Heavy- and light-chain mutations on an antibody Fv against the ribosomal silencing factor RsfS from Chlorobiaceae

The most distinctive feature of this site is a tryptophan on a strand of the target, ribosomal silencing factor RsfS. Beside it are greasy strand residues and a few acidic ones. A neighbouring helix adds a phenylalanine, a tyrosine, an arginine and more acids. A binder here has to cover aromatic surface and also deal with charge. Everything said here about structure and binding comes from computer prediction, not from experiment.

Target sequence: MKSEHESNEAMVQEIEESELLAQRIAELALEKKCEVVKILDVRGLTSITDFFVIATADSERKAKASADHILDELRTEEGERPLHVEGLDSQHWILLDYVDVVVHLFLPDERRFYDLESLWSDAPTTLVG

Starting antibody, heavy and light variable domains: VH: EVQLVESGGGLVQPGGSLRLSCAASEFTVSSYEMSWVRQAPGKGLEWVSVIVYREITFYADSVKGRFTISRDSSKNTLYLQMNSLRAEDTAVYYCARAESFLIFAYWGQGTLVTVSS VL: DIQMTQPPSPLFASVGDRVTITCRASQSISNNLAWYQQKPGKAPKLLIYKASTLQSGVPSRFSGSGSETEFTLTISSLQPDDFATYYCQQYYDPSTTFGQGTKVEIK

Computed backbone of the complex, before any changes:
């Protein structure tokens, strides 16, 4: 009884940390009015990361503002700094690499074209908003 | 001025391997979508592969599983590793920088790969 | 894959002619079409993207039109520098394809 209960709590704790980061990033994207915000659970499908967060920004300005918001809030709240950032200059496709979570902010046409969701069609997917 | 210089082409036997290089200047290769496009002698253009970020790559069906695109930011160089080469891989290989969507705004002058017994 | 079809090559023309090159897609590609110019021994040069948007530095005698499945590149007054092969390219999805090319030759 006791060991089974503790095992379930330990399992839940291990799963939640990277998933909580993905959820927080999705919330931050929604605060900047990003659209079709999805979390892809790629654990067991690749060793690159645990989660992708994929969101649409309808303009370059919104894409930049959303990226800056995520960067600033995660640094302030968690002391989290990305390992790598791409695309801040072009603002059509921005990537934020937080190791356990990789964030993709797309303009609509880029999201449709690259269609990363199809690349990972076996991943459990959550539409956050 | 933006420049792309391909190298590493040559004659190779079927089943062999070859690595192409594309040295870039006036921009950082890791900041852009980089592609390989090939042209068989007397034929049209055929897209081969693109790398957007270190780990995000796309390949034409004709080369998937045999070719690997990569880049080295410290050398500002794009690579194409070609394995299990076939006669139909004979072409001039161009390095290209895409603005977006595989729209190829900047091209190198190409390097010839000949796959023949 | 989406097939891109261009007219049989070559197309013969004289300096000063209005030249029209067509490109047909096997399915709708919206406006996801680019045009390239290529001269012998040289790399292709981007002319037009989004079917009708002129690339920076390309002369205004070049224009593009069309959408969905039918596209046209027009050279309003052919210049000596314009004798070349012209390719259309669909970039509707990552399996991008080119037309076989249309060579414009001196009449």
């Amino acid at each position: 009884m006791k060991s089974e209960h503790e095992s379930n709590e330990a399992m839940v704790q291990e799963i939640e940390e990277s998933e909580l980061l993905a959820q927080r990033i999705a919330e931050l994207a929604l605060e900047k009015k990003c659209e079709v915000v999805k979390i892809l659970d790629v654990r067991g499908l690749t060793s690159i990361t645990d989660f992708f967060v994929i969101a649409t920004a309808d303009s370059e300005r919104k894409a930049k503002a959303s990226a800056d918001h995520i960067l600033d809030e995660l640094r302030t709240e968690e002391g989290e700094r990305p390992l790598h950032v791409e695309g801040l200059d072009s603002q059509h496709w921005i990537l934020l690499d937080y190791v356990d979570v990789v964030v993709h902010l797309f303009l609509p046409d880029e999201r449709r074209f690259y269609d990363l969701e199809s690349l990972w069609s076996d991943a459990p997917t959550t539409l956050v908003g | 001025e933006v420049q792309l210089v391909e190298s590493g082409g040559g004659l190779v036997q079927p089943g062999g391997s070859l690595r192409l290089s594309c040295a870039a200047s006036e921009f950082t290769v890791s900041s852009y979508e980089m592609s390989w496009v090939r042209q068989a002698p007397g034929k049209g253009l055929e897209w081969v592969s693109v790398i957007v970020y270190r780990e995000i790559t796309f390949y034409a069906d004709s080369v998937k599983g045999r070719f690997t695109i990569s880049r080295d930011s410290s050398k500002n160089t794009l690579y194409l590793q070609m394995n299990s080469l076939r006669a139909e891989d004979t072409a001039v290989y161009y390095c290209a920088r895409a603005e977006s969507f595989l729209i190829f705004a900047y091209w190198g002058q190409g390097t010839l790969v000949t796959v023949s017994s | 894959d989406i097939q891109m079809t261009q007219p049989p090559s070559p197309l013969f023309a004289s300096v000063g002619d209005r030249v029209t090159i067509t490109c047909r897609a096997s399915q709708s590609i919206s406006n996801n079409l680019a045009w390239y110019q290529q001269k012998p021994g040289k790399a292709p040069k981007l002319l037009i993207y989004k079917a009708s948007t002129l690339q920076s530095g390309v002369p205004s005698r070049f224009s593009g039109s069309g959408s969905e499945t039918e596209f046209t590149l027009t050279i309003s007054s052919l210049q000596p520098d314009d004798f070349a092969t012209y390719y259309c390219q669909q970039y509707y999805d990552p399996s991008t394809t080119f037309g076989q090319g249309t060579k414009v030759e001196i009449k």

Numbering runs sequentially along each chain. In the starting model, heavy CDR-H2 lay against target Trp93, with Val52, Tyr53 and Ile56 all packing there. Heavy Phe101 and Leu102 in CDR-H3 and light Pro94 in CDR-L3 covered target Phe113. Heavy Glu33 hydrogen-bonded to target Tyr114, and light Tyr92 met target Arg112. Each variant below is compared with the template, meaning the best design up to that point.

The heavy Phe101→Met mutation, in CDR-H3, was predicted to be helpful, and this variant became the template. Phe101 had packed on target Asp109, Glu110 and Phe113. Met101 kept all three and added a hydrogen bond from its own backbone to Tyr114. Heavy Ser31 and Ser100 also gained hydrogen bonds, to Glu86 and Glu110. A likely reason is that flexible, greasy Met still covers Phe113 without needing a ring.

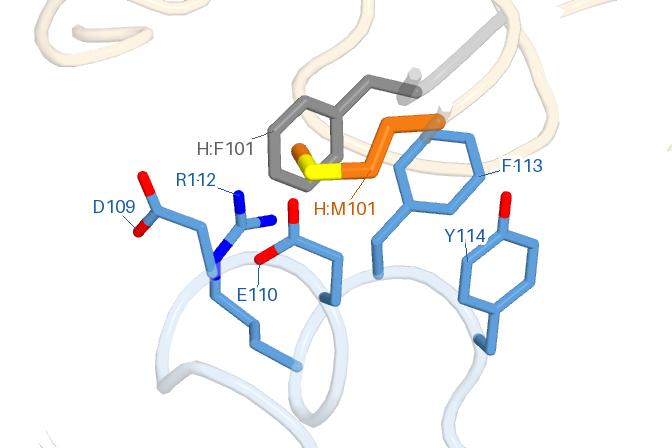
Heavy Phe101→Met, with the old side chain in gray, the new one in orange and target residues Asp109, Glu110, Arg112, Phe113 and Tyr114 in blue. Only one of the repeated predictions is pictured each time, with dashes for its possible hydrogen bonds; a bond that most other predictions lack is treated as absent in the text.

Heavy Tyr53→Lys, in CDR-H2, brought a large predicted loss, so the template stayed as it was. Tyr53 had packed on target Glu86, Trp93 and Leu95. With Lys the model gave no reliable placement, so there are no new contacts to read. Lys could in principle pair with Glu86, but its charge probably suits the greasy surface of Trp93 and Leu95 poorly.

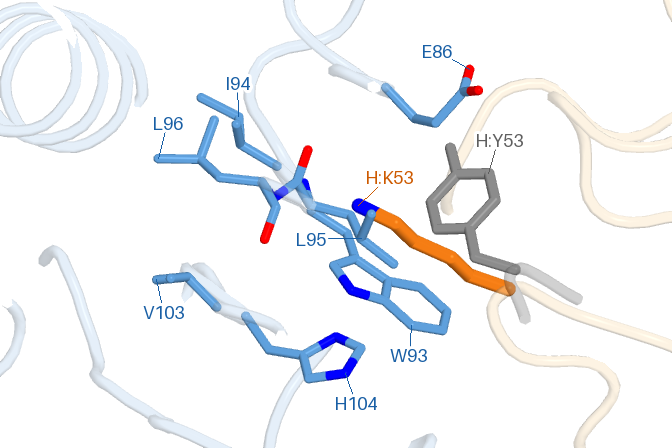
Heavy Tyr53→Lys laid onto the earlier design's pose, near target residues Glu86, Trp93 and Leu95.

Heavy Tyr53→Leu, at the same position, was predicted to be harmless, neither better nor worse, and was not carried forward. Leu53 packed on the same three target residues as Tyr53. Light Asn32 gained a hydrogen bond to target Arg112, while heavy Ser31 lost its bond to Glu86. Leu is greasy and fairly long, which may be enough to stand in for the ring.

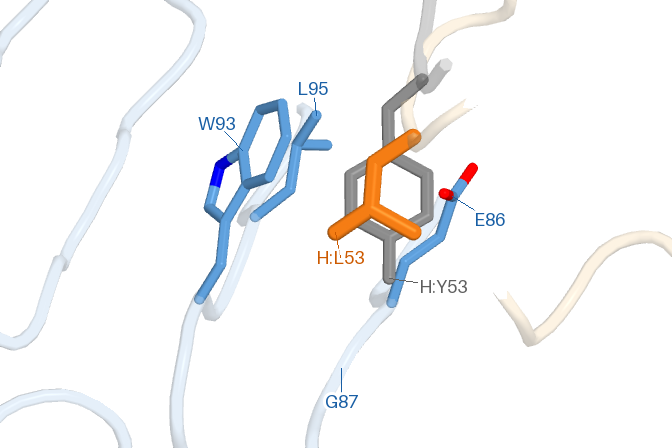
Heavy Tyr53→Leu, with target residues Glu86, Gly87, Trp93 and Leu95.

Light Asp93→Trp, in CDR-L3, was predicted to be severely harmful, and the template was kept. Asp93 had only grazed target Arg112 and Phe113. The Trp variant had no dependable pose. One inference is that so large a side chain does not fit at this edge of the interface.

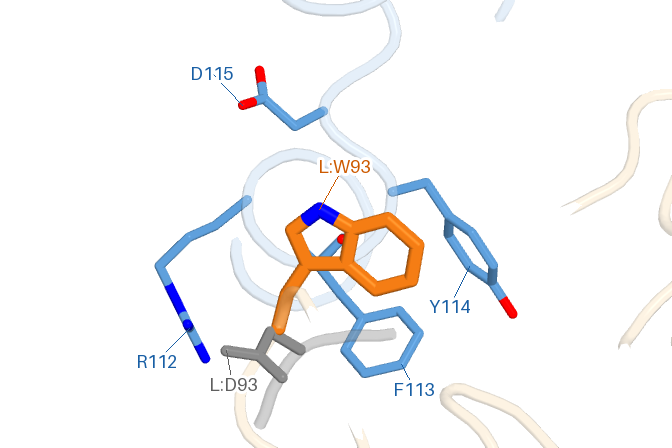
Light Asp93→Trp, with target residues Arg112, Phe113, Tyr114 and Asp115.

Heavy Tyr53→Val was predicted to diminish binding greatly, and it too was set aside. The template's Tyr53 covered Glu86, Trp93 and Leu95, whereas the Val variant could not be placed reliably. Val is as greasy as Leu but shorter, so it may not reach far enough to cover the same surface.

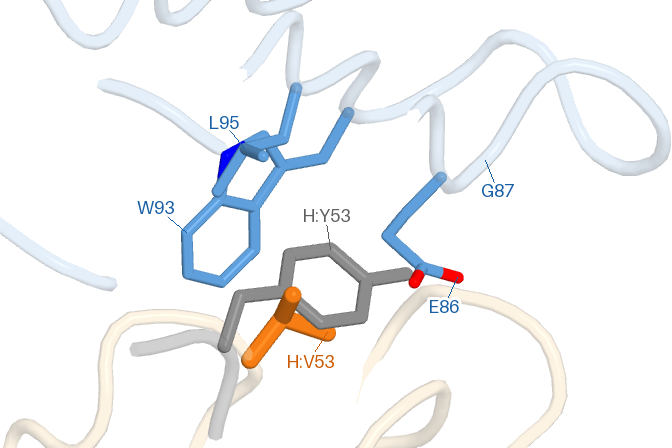
Heavy Tyr53→Val laid onto the earlier design's pose, near target residues Glu86, Gly87, Trp93 and Leu95.

Heavy Val52→Phe, one position earlier in CDR-H2, also came with a large predicted loss, leaving the template unchanged. Val52 had packed on target Trp93, and the Phe variant gave no trustworthy arrangement. Adding an aromatic ring beside a Trp sounds attractive, but the space around position 52 is probably too tight for it.

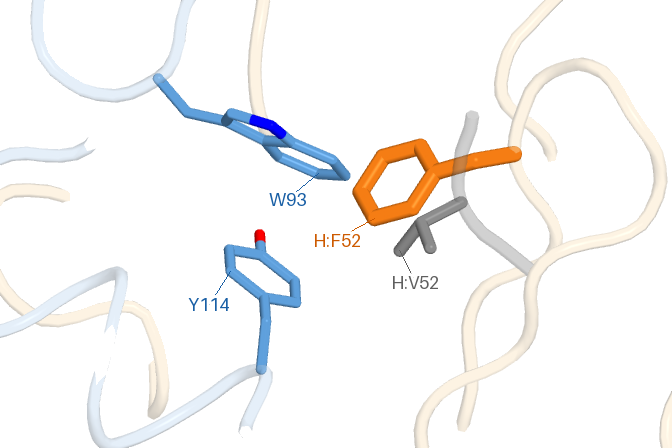
Heavy Val52→Phe, with target residues Trp93 and Tyr114.

Heavy Tyr53→Phe/Arg54→Asn, two mutations made together in CDR-H2, was predicted to boost binding, and both passed into the template. Phe53 kept the contacts of Tyr53 and added target Gly87. Arg54 had formed a salt bridge with target Asp97, hydrogen-bonded to the backbone of Ile48 and packed on Val102. Asn54 gave all that up and packed on Leu95. The gain came despite the lost salt bridge, and this variant cannot show which mutation was responsible.

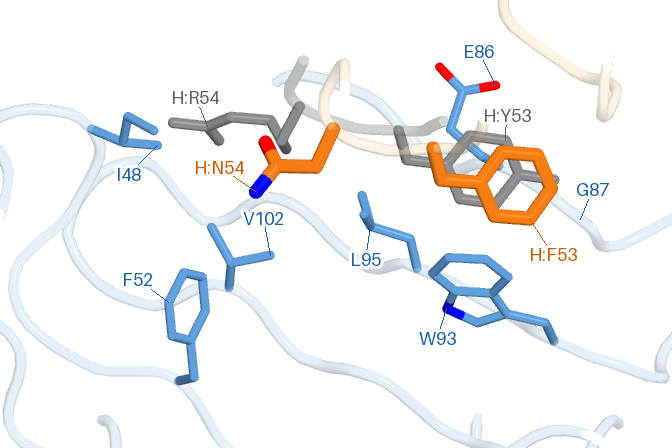
Heavy Tyr53→Phe/Arg54→Asn, with target residues Ile48, Phe52, Glu86, Gly87, Trp93, Leu95 and Val102.

Light Asp93→Pro was predicted to be harmful, though less so than Trp at this position, and was dropped. Pro93 packed on target Arg112 and Phe113, which Asp93 had hardly done. In exchange, light Tyr92 lost both its backbone hydrogen bond to Arg112 and its packing there, and light Pro94 came off Phe113. Rigid Pro probably disturbed the loop on either side of it.

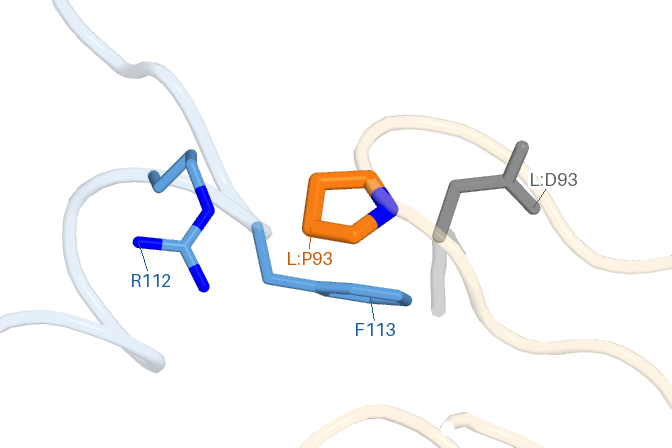
Light Asp93→Pro, with target residues Arg112 and Phe113.

Heavy Glu99→Tyr, in CDR-H3, was predicted to make no real difference, and the template stood. Glu99 had only brushed target Ser90, and Tyr99 made no lasting contact. Small gains appeared elsewhere, with heavy Phe58 packing on Leu119 and heavy Ser100 on Glu110. A side chain this far from the target likely has little to offer.

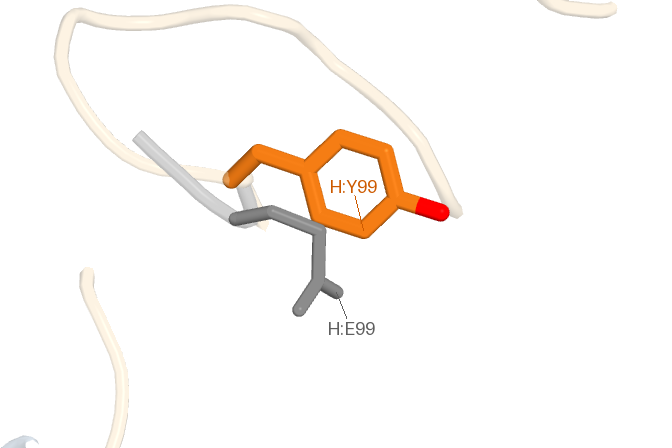
Heavy Glu99→Tyr, with no target residue close enough to be drawn.

Light Asn32→Val, in CDR-L1, was a predicted loss and went no further. Both side chains lay at the fringe of target Asp109 and Arg112, so the contacts do not explain the result. Replacing a polar side chain with a greasy one beside two charged residues may be part of it.

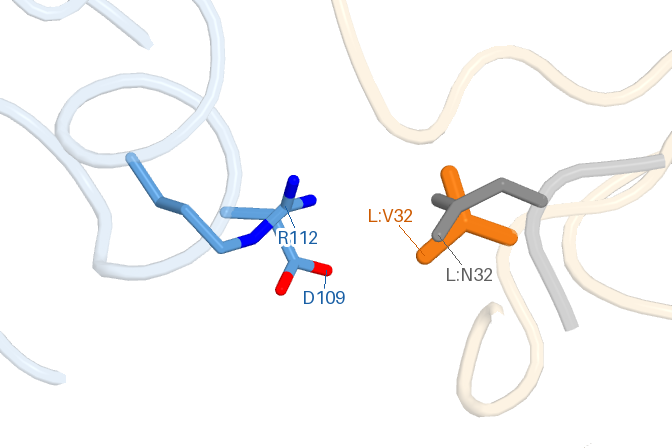
Light Asn32→Val, with target residues Asp109 and Arg112.

Heavy Phe58→Tyr, late in CDR-H2, was predicted to be harmless but no improvement, so Phe58 remained. Phe58 had scarcely met target Tyr114. Tyr58 packed on it and hydrogen-bonded to its backbone, but heavy Glu33 stopped packing on the same residue. The new contacts may simply have offset the lost one.

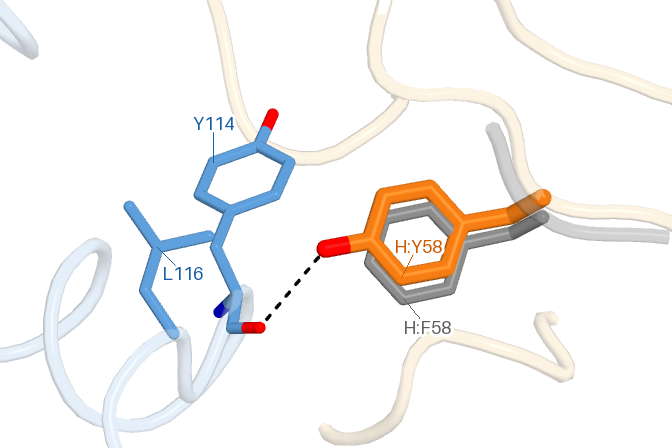
Heavy Phe58→Tyr, with target residues Tyr114 and Leu116.

Heavy Asn54→Phe was predicted to be helpful, and Phe54 joined the template. Asn54 had packed only on target Leu95, while Phe54 packed on Ile48, Phe52, Leu95 and Val102. Those four are all greasy, so a large aromatic side chain is a natural match. Here the mutation stood alone, so the gain belongs to position 54.

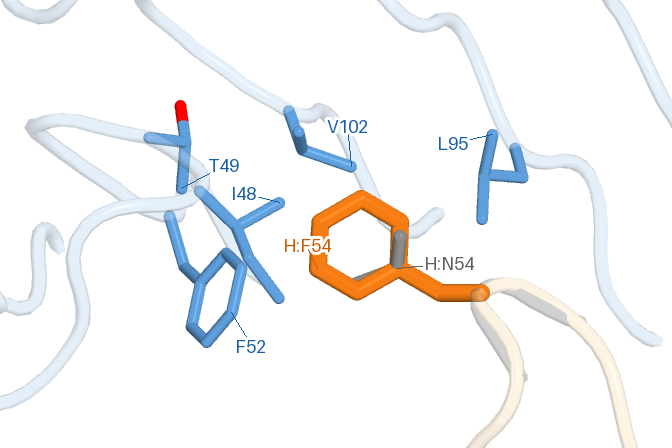
Heavy Asn54→Phe, with target residues Ile48, Thr49, Phe52, Leu95 and Val102.

Light Pro94→Met, in CDR-L3, gave a predicted gain and was carried forward. Pro94 had packed on target Phe113, and Met94 covered both Phe113 and Tyr114. This came even though heavy Ser31 and Ser100 lost their hydrogen bonds to Glu86 and Glu110, and heavy Met101 lost its packing on Tyr114. Met's longer, greasy chain probably suits this aromatic pair.

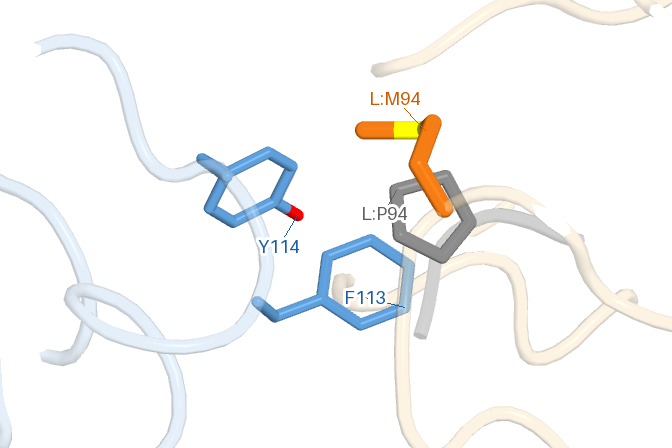
Light Pro94→Met, with target residues Phe113 and Tyr114.

Light Tyr92→Glu was predicted to leave binding about where it was, and the template kept Tyr92. Glu92 retained the backbone hydrogen bond to target Arg112 and swapped Tyr's packing for a salt bridge. The opposite charges match, but that seems only to have made up for the lost aromatic contact.

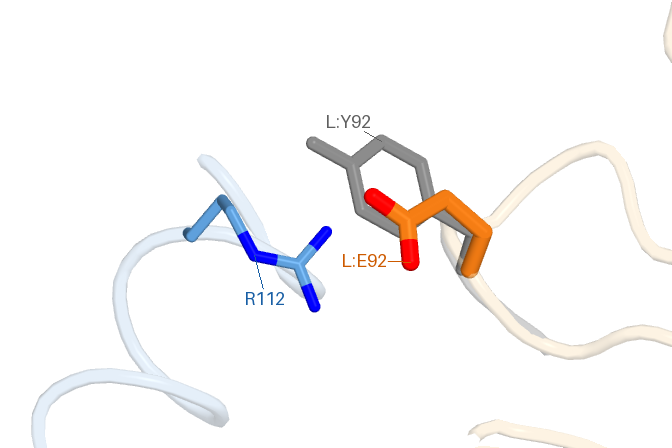
Light Tyr92→Glu, with target residue Arg112.

Heavy Val52→Trp was predicted to be very harmful, and the template was retained. Val52 had packed on target Trp93, whereas Trp52 packed on Tyr114 and Leu119 instead. Heavy Phe53 lost Glu86 and Gly87, and heavy Phe54 lost Phe52. As with Phe at this position, excess bulk is the likely problem, here seemingly pushing neighbouring contacts aside.

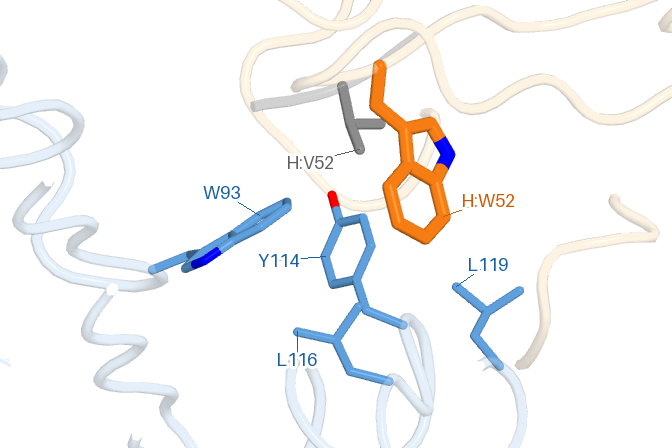
Heavy Val52→Trp, with target residues Trp93, Tyr114, Leu116 and Leu119.

The best design overall was therefore the template carrying heavy Tyr53→Phe, Arg54→Phe and Phe101→Met with light Pro94→Met. Its predicted improvement over the starting antibody was large.

Final antibody, heavy and light variable domains: VH: EVQLVESGGGLVQPGGSLRLSCAASEFTVSSYEMSWVRQAPGKGLEWVSVIVFFEITFYADSVKGRFTISRDSSKNTLYLQMNSLRAEDTAVYYCARAESMLIFAYWGQGTLVTVSS VL: DIQMTQPPSPLFASVGDRVTITCRASQSISNNLAWYQQKPGKAPKLLIYKASTLQSGVPSRFSGSGSETEFTLTISSLQPDDFATYYCQQYYDMSTTFGQGTKVEIK

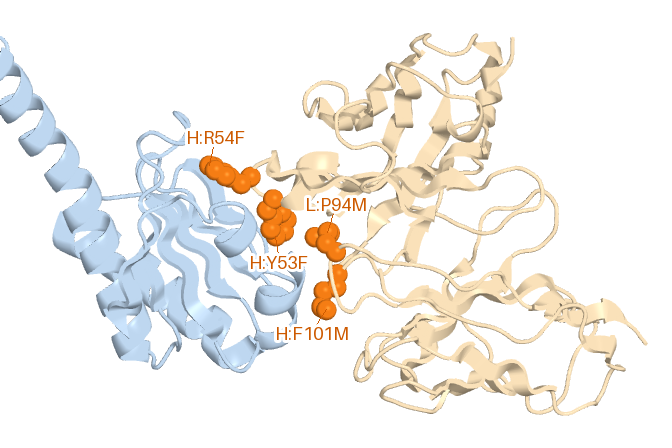
The whole final complex, with the target in pale blue, the binder in pale orange and the side chains that differ from the start as orange spheres.

What the predictions favor for this target is a greasy, well-fitted CDR-H2. Heavy 53 should be aromatic or Leu, to cover Trp93; Lys and short Val are best avoided. Phe looked good there, but it was tested only alongside a change at 54. Heavy 54 favors Phe, against Ile48, Phe52, Leu95 and Val102. Heavy 52 should stay small, as Val, since both larger aromatics fared badly. Around Phe113 and Tyr114, Met was favored at heavy 101 and light 94. Near Arg112, light 92 accepted either Tyr or Glu, while light 93 did best left as Asp and light 32 as Asn. Heavy 58 and 99 tolerated Tyr without benefit. The broader lesson is to match greasy side chains to the greasy surface, but to check length and bulk at each position, because a side chain of the right character can still be the wrong size.